# Reading the interface of a minibinder against an HxlR-type protein

The starting design is a 70-residue helical minibinder that lays its second and third helices across a largely helical, hydrophobic surface. That surface belongs to its target, an HTH hxlR-type domain-containing protein from Sphingomonadaceae. All structures and binding outcomes here are computed predictions, not measurements.

Target sequence: MSPSDRAFSSGVTTPRDPLGLLEGRWILQILLRLKDNDLRFSDLRAALPAISANVLAQRMRDLEAAGLVRRLYLPPPAASQVYALAPSADSLRPALEYLAHWRARHRARAHQEPA

Starting design: SEEEKEALIKELMETYDKAIKKAEEEGDTLDAKIYKMGKAIMKKFIKERPDKVSEEPLRKAIAALKEPLQ

Computed backbone of the complex, before any changes:
């Protein structure tokens, strides 16, 4: 049996919506945080307090394996690793920029929306 | 207008398809997969919030996708 579309998309396992193609909304939220900033693991945890450390670590491994994220080593005195969008993520940037633009408008509207 | 938005959405999807096809033909399976992700994200947004789709961001996204296609 050779279901071509599923086999070629085996790295995306969530069936419930297209934004979950990278195993849920945590993937997209992480990418949006890294779009403009290189962040340490602790920075990502602080920005996404609902995610557990184990889940975040697995998501970062998944993102590295997918070629969307890479680690950068900060020189002394910081001497720490940060995560950055990988060069291959340039193919995704038009979608991330579009979505970031929409989220800014949506957040402003929801904030102004009276009951 | 709605006709202009629909034409831009169609062009966006066609531009993604060209980028995917080119990446597949060149053996760049990672780039093809990432373009497919971007296409899916854009389709979901357009479907969920058609009232928030505007022409200028669509043109910007199309232009950015076309740069590596040359």
């Amino acid at each position: 049996m050779s279901p071509s579309d599923r086999a070629f998309s085996s790295g995306v396992t969530t069936p419930r919506d297209p934004l979950g193609l990278l195993e849920g909304r945590w993937i997209l939220q992480i990418l949006l945080r890294l779009k403009d900033n290189d962040l340490r693991f602790s920075d990502l945890r602080a920005a996404l307090p609902a995610i557990s450390a184990n889940v975040l670590a697995q998501r970062m491994r998944d993102l590295e394996a997918a070629g969307l994220v890479r680690r950068l080593y900060l020189p002394p005195p910081a001497a720490s690793q940060v995560y950055a969008l990988a060069p291959s993520a340039d193919s995704l940037r038009p979608a991330l920029e579009y979505l970031a633009h929409w989220r800014a408008r949506h957040r402003a509207r929801a904030h102004q929306e009276p009951a | 207008s709605e006709e202009e938005k629909e034409a831009l959405i169609k062009e966006l999807m066609e531009t993604y398809d060209k980028a995917i096809k080119k990446a597949e033909e060149e053996g760049d399976t990672l780039d093809a997969k990432i373009y497919k992700m971007g296409k899916a994200i854009m389709k979901k947004f357009i479907k969920e919030r058609p009232d928030k789709v505007s022409e200028e961001p669509l043109r910007k996204a199309i232009a950015a996708l076309k740069e590596p296609l040359q």

Binder helix 2 runs from target Leu68 and Ser88, past Leu92 and Ala95, to Trp102. The following loop lies near target Trp102 and Arg109, and helix 3 returns along target His101, Tyr98 and Pro94. Each step mutates the template, meaning the best binder design so far.

## The ends of helix 2 and the adjoining loop

Problem 1: Should Ile34→Gln/Lys44→Leu be avoided?

Solution: Yes, predicted binding drops. In helix 2, Ile34 nestles against target Leu68, Ser88, Ser91 and Leu92, while binder Lys44 has no lasting contact. The variant cannot be placed reliably. A polar amide may suit those leucines poorly, but neither mutation is tested alone.

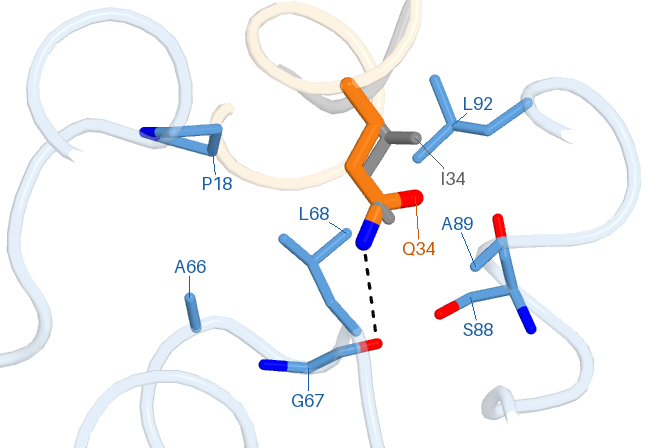
Ile34→Gln near target Leu68, Ser88 and Leu92, with the old side chain gray, the new one orange and target residues blue. Throughout, dashed lines are the polar contacts of just the one model drawn; the description keeps to bonds found in a majority of the models.

Problem 2: Is the Lys52→Glu variant a stronger binder?

Solution: Yes, it is predicted to be far stronger, and it becomes the template. The loop lysine rests on target Trp102, close to the like charge of Arg109. Glutamate keeps the ring contact, adds a hydrogen bond to Trp102 and forms a salt bridge with Arg109. Turning repulsion into attraction probably explains the gain.

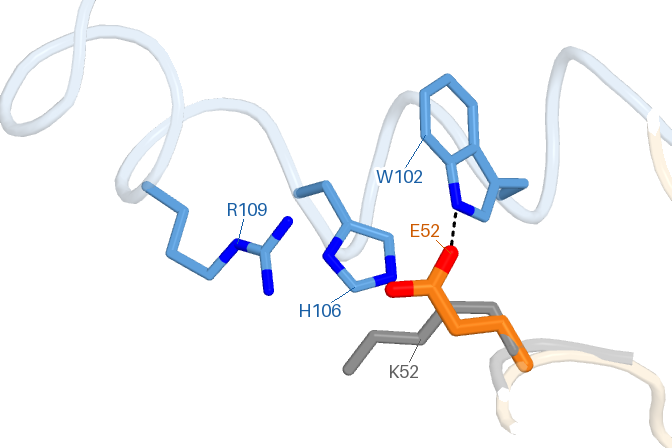
Lys52→Glu beside target Trp102 and Arg109.

Problem 3: Put plainly, does Phe45→Ile help or harm binding?

Solution: It harms predicted binding greatly. Phe45, late in helix 2, lies against target Tyr98, Leu99 and Trp102. With isoleucine, no dependable complex emerges, suggesting that a smaller, branched side chain cannot replace the ring.

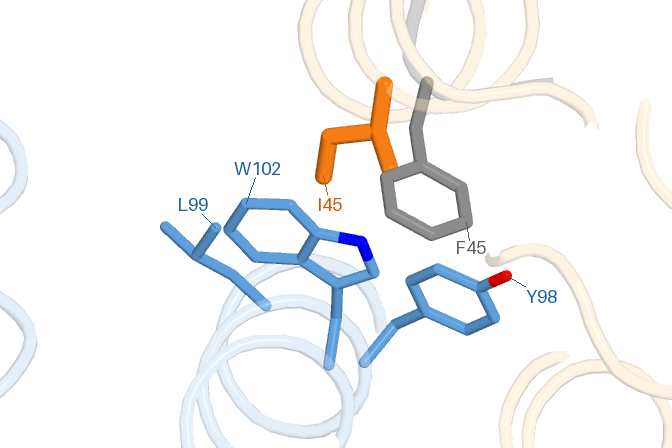
Phe45→Ile facing target Tyr98, Leu99 and Trp102.

Problem 4: How is binding affected by Phe45→Ile/Arg49→Val?

Solution: Very negatively, in the prediction. Both original side chains touch target Trp102, and the variant's placement is uncertain. Since Phe45→Ile is damaging alone, this step says little about valine in the loop.

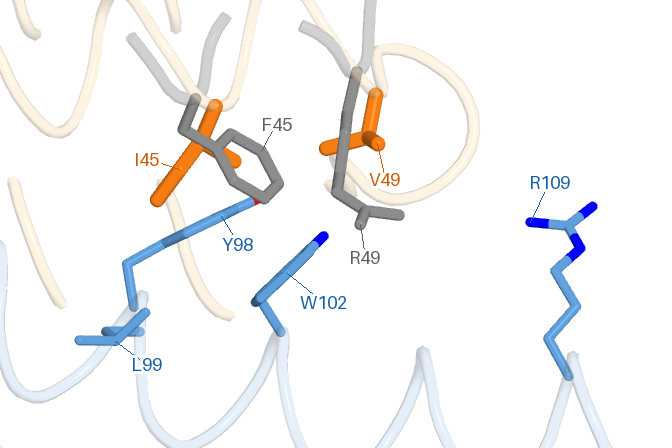
Phe45→Ile/Arg49→Val near target Tyr98, Trp102 and Arg109.

Problem 5: If Met42→Val/Phe45→Trp is introduced, does binding go down?

Solution: Yes, modelled binding drops sharply. Met42 meets target Ala95 and Tyr98, a helical turn from binder Phe45, and the variant finds no convincing fit. Tryptophan may be too bulky, or valine too short and unfavorable in a helix; their effects cannot be separated.

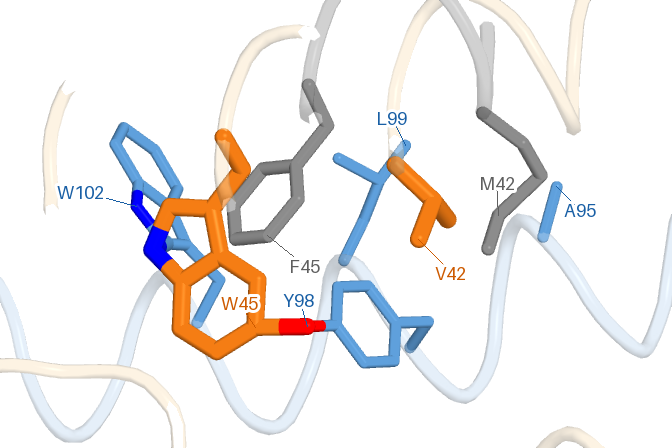
Met42→Val/Phe45→Trp beside target Ala95, Tyr98 and Trp102.

## Helices 1 and 3

Problem 6: Should Tyr16→Lys be avoided?

Solution: Yes, expected binding falls steeply, and the binder's position becomes unclear. Tyr16, in helix 1, only grazes target Pro94 and Ala95, so its contacts do not explain the loss. It may instead support the binder's own fold.

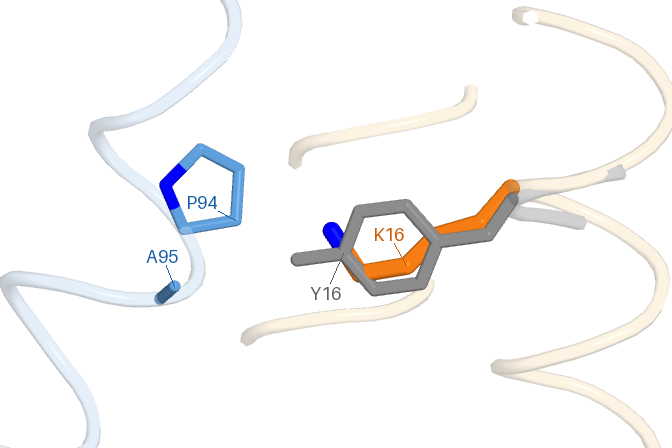
Tyr16→Lys overlaid on the template's pose, near target Pro94 and Ala95.

Problem 7: Is the Pro57→Tyr variant a stronger binder?

Solution: No, it is predicted to be much weaker. Pro57, early in helix 3, sits against target Tyr98 and His101. Tyrosine yields no trustworthy arrangement, perhaps because it crowds a spot suited to compact proline.

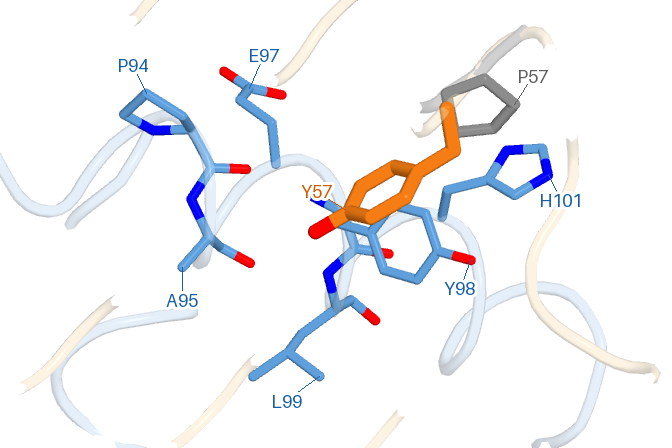
Pro57→Tyr overlaid on the template's pose, near target Tyr98 and His101.

## The edges of the interface

Problem 8: Does Leu30→Val/Ile34→Tyr/Leu65→Val help or harm binding?

Solution: It harms computed binding severely. Val30 in helix 2 and Val65 in helix 3 keep their respective contacts with target Ser88 and Pro94. Tyr34 gains a hydrogen bond to the backbone of target Ala66 but loses isoleucine's contacts with Pro18 and Leu92. That trade may be costly, although the shorter valines could contribute.

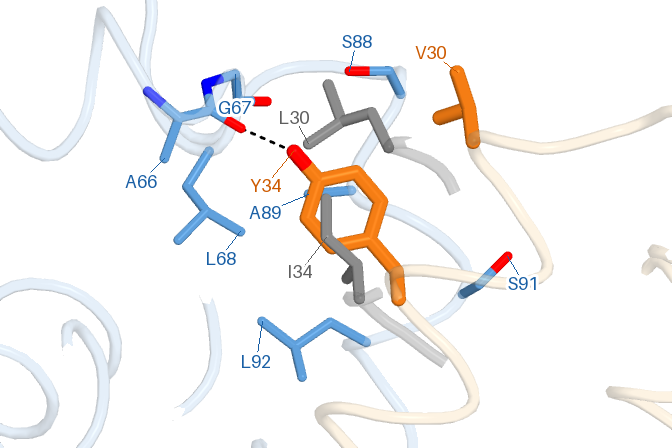
Leu30→Val and Ile34→Tyr near target Ala66, Leu68 and Ser88.

Problem 9: How is binding affected by Asp31→Leu/Ser54→Glu?

Solution: Positively: predicted binding improves, and both mutations enter the template. In the loop, Ser54 only brushes target Tyr98, whereas Glu54 hydrogen-bonds to target His101 and forms a salt bridge with Arg105. In helix 2, Leu31 gives up aspartate's hydrogen bond to target Ser88 and skims Ser91, while binder Leu30 loosens from Ser88. The glutamate looks the likelier contributor, though it is not tested alone.

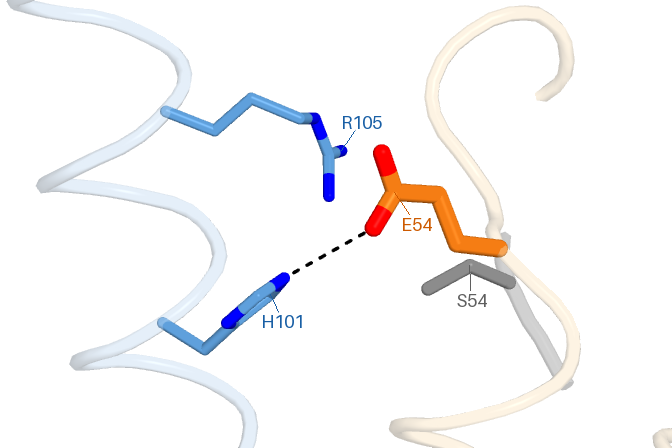
Ser54→Glu beside target His101 and Arg105.

## The middle of helix 2

Problem 10: If Leu30→Arg/Ile41→Met is introduced, does binding go down?

Solution: Yes, predicted binding drops a long way. Leu30 lightly touches target Ala66 and Ser88, while arginine hydrogen-bonds to the Ala66 backbone. Met41 retains target Leu22 and Ala95 and exchanges Leu28 for Leu92 and Leu99, and binder Met37 gains target Leu21. These contacts offer no clear reason for the loss.

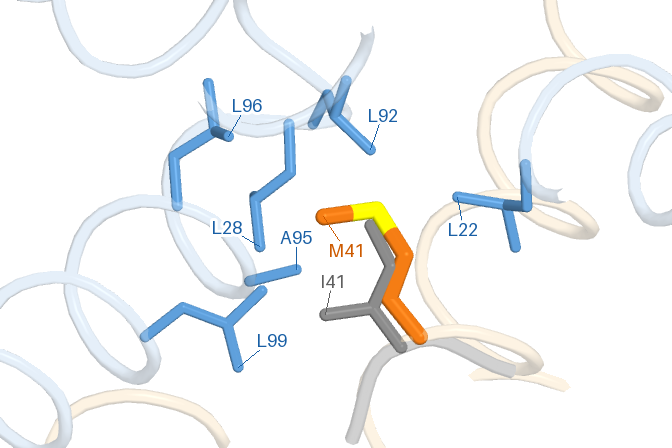
Ile41→Met among target Leu22, Leu28, Leu92 and Leu99.

Problem 11: Should Ala40→Phe/Arg49→Asn/Glu54→Thr be avoided?

Solution: Yes, modelled binding falls sharply. Phe40 presses on target Leu19, Leu22 and Glu23, a patch alanine hardly reaches. However, Asn49 lets go of target Trp102, Thr54 loses the bonds to target His101 and Arg105, and binder Met37 leaves target Leu92. These losses plausibly outweigh any added packing.

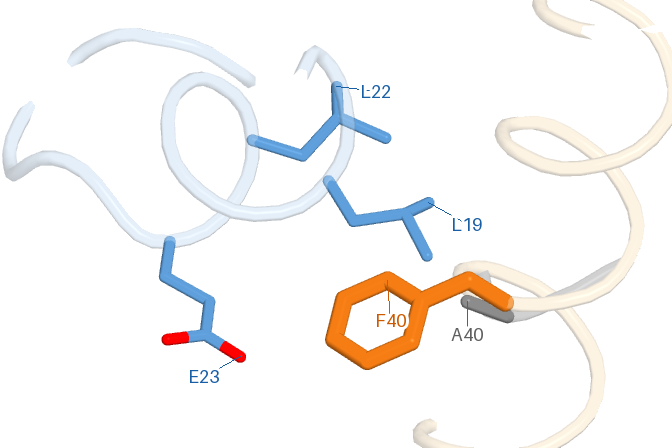
Ala40→Phe beside target Leu19, Leu22 and Glu23.

Problem 12: Is the Gly38→Met variant a stronger binder?

Solution: No, it is expected to be far weaker. Gly38 just touches target Leu92 and Ala95, and the methionine variant has no well-defined placement. Having no side chain here probably lets helix 2 approach the target closely.

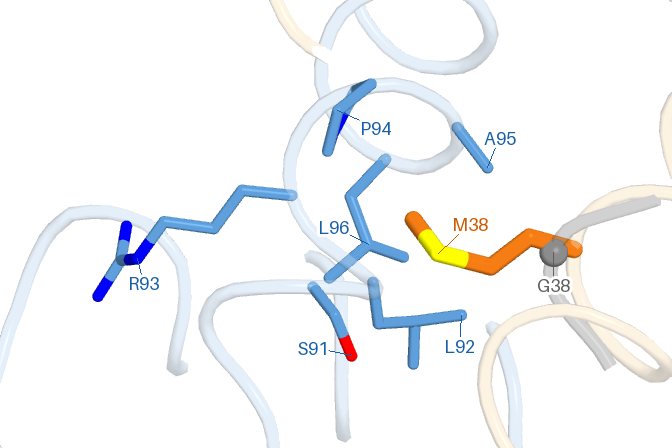
Gly38→Met overlaid on the template's pose, near target Leu92 and Ala95.

Problem 13: Put plainly, does Met37→Phe/Arg49→His/Ala61→Trp help or harm binding?

Solution: It helps predicted binding, and all three mutations join the template. Phe37 keeps methionine's contacts with target Leu22, Leu68 and Leu92, and trades Pro18 for target Leu21 and Leu31. His49, like arginine, rests on target Trp102. In helix 3, Trp61 covers target Pro94, Ala95 and Tyr98, where alanine only skims Pro94.

Meanwhile, binder Ile34 loses target Leu92, and binder Met42 loses target Ala95 and Tyr98. The new rings may fill the hydrophobic surface better, but no single mutation can be credited.

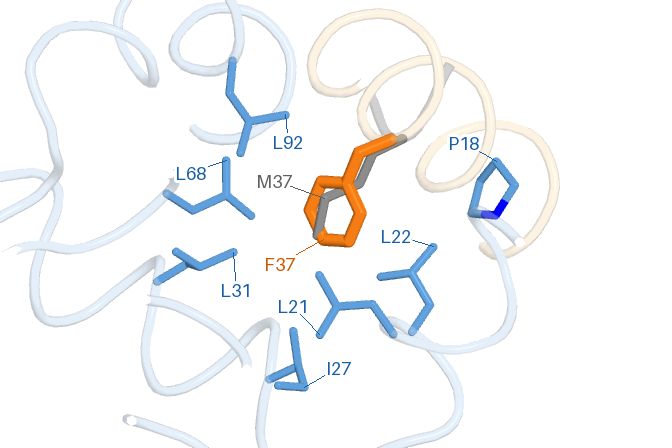
Met37→Phe among target Leu21, Leu22, Leu31, Leu68 and Leu92.

## Along the target from Ser88 to Arg109

Problem 14: How is binding affected by Leu31→His?

Solution: Hardly at all in the prediction, so the template keeps leucine. Binder Leu31 grazes target Ser91, while histidine leans on Ser88. This edge position appears to tolerate either.

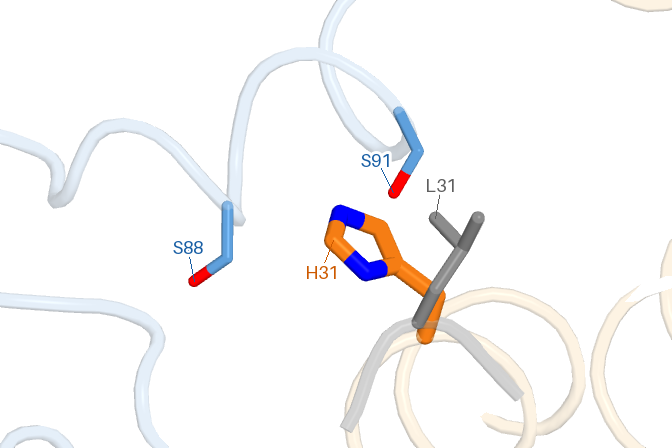
Binder Leu31→His near target Ser88 and Ser91.

Problem 15: If Glu52→Arg is introduced, does binding go down?

Solution: Yes, computed binding drops heavily. Arginine still touches target Trp102, but loses glutamate's hydrogen bond to it and brings positive charge near Arg109. As with the original lysine, repulsion is a likely cost.

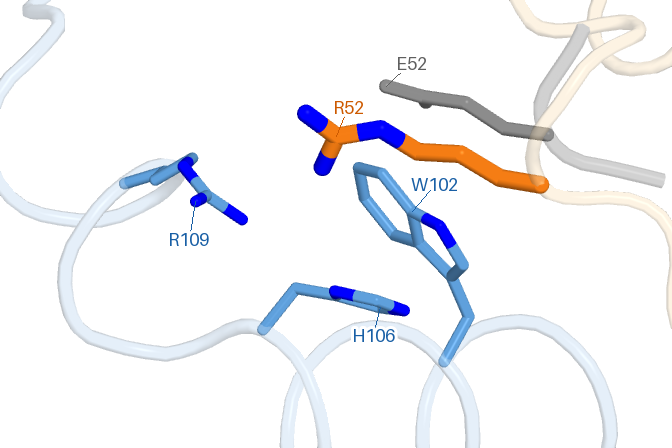
Glu52→Arg beside target Trp102 and Arg109.

Problem 16: Should Gly38→Leu be avoided?

Solution: Yes, predicted binding is much weaker. Glycine sits just within reach of target Leu92, and leucine leaves the complex unresolved. Together with the methionine result, this suggests there is no room for bulk.

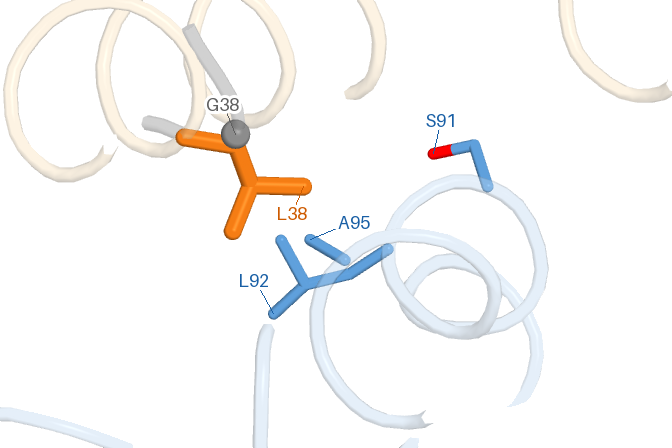
Gly38→Leu overlaid on the template's pose, near target Ser91, Leu92 and Ala95.

Problem 17: Is the Ile34→Tyr/His49→Val/Glu54→Gln variant a stronger binder?

Solution: No, it is modelled as far weaker. Tyr34 keeps target Leu68 and adds hydrogen bonds to Ser88 and the Gly67 backbone, and binder Met42 regains target Tyr98. Yet Val49 scarcely reaches target Trp102, and Gln54 exchanges the bonds to target His101 and Arg105 for a backbone hydrogen bond to Tyr98. A looser loop may be responsible, though tyrosine could share the blame.

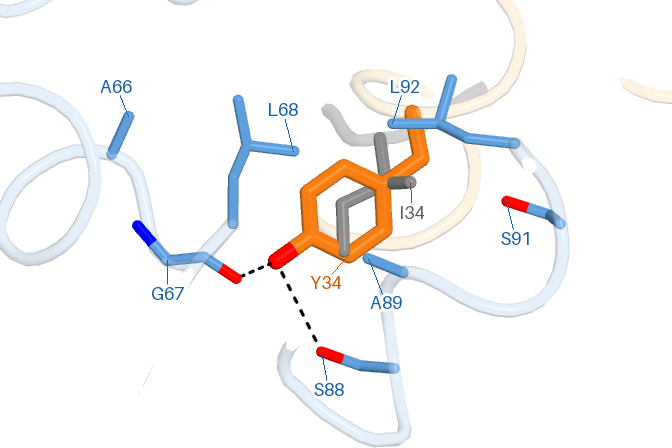
Ile34→Tyr near target Gly67, Leu68 and Ser88.

Problem 18: Does Leu58→Met help or harm binding?

Solution: Neither, really: predicted binding holds steady, and the template is unchanged. Both side chains reach from helix 3 to target Tyr98, consistent with their similar size and hydrophobicity.

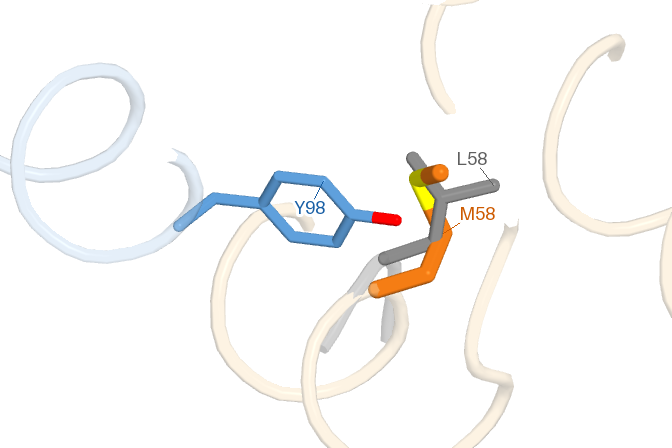
Leu58→Met beside target Tyr98.

## The whole interface

The best design comes from step 13 and is predicted to bind far better than the start. It carries Asp31→Leu/Met37→Phe/Arg49→His/Lys52→Glu/Ser54→Glu/Ala61→Trp.

Final sequence: SEEEKEALIKELMETYDKAIKKAEEEGDTLLAKIYKFGKAIMKKFIKEHPDEVEEEPLRKWIAALKEPLQ

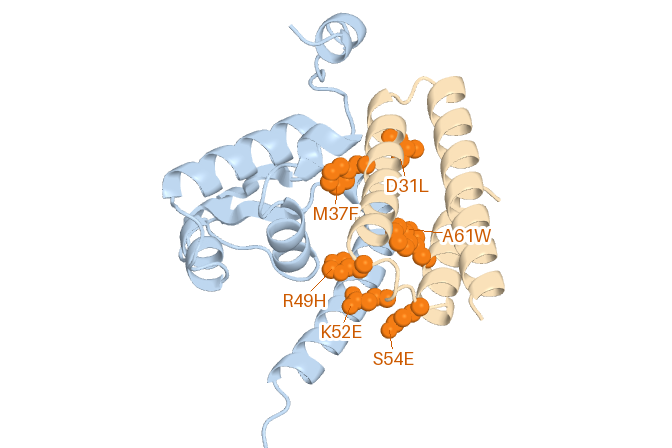
The final complex, with the target pale blue, the binder pale orange and side chains that differ from the start as orange spheres.

The predictions favor a closely fitted hydrophobic center. Binder Ile34, Phe37 and Ile41 meet the target's leucines, Phe45 lies against target Tyr98 and Trp102, and Trp61 covers target Pro94, Ala95 and Tyr98. They also favor an acidic loop, with binder Glu52 by target Trp102 and Arg109, Glu54 by target His101 and Arg105, and a side chain at binder position 49 that reaches Trp102. Of these positions, only 45 and 52 are tested singly.

The predictions also favor keeping binder Tyr16, Gly38 and Pro57, and allow some latitude at 31 and 58. They argue against positive charge at 52, bulk at 38 or 57, and exchanging the ring at 45 for isoleucine.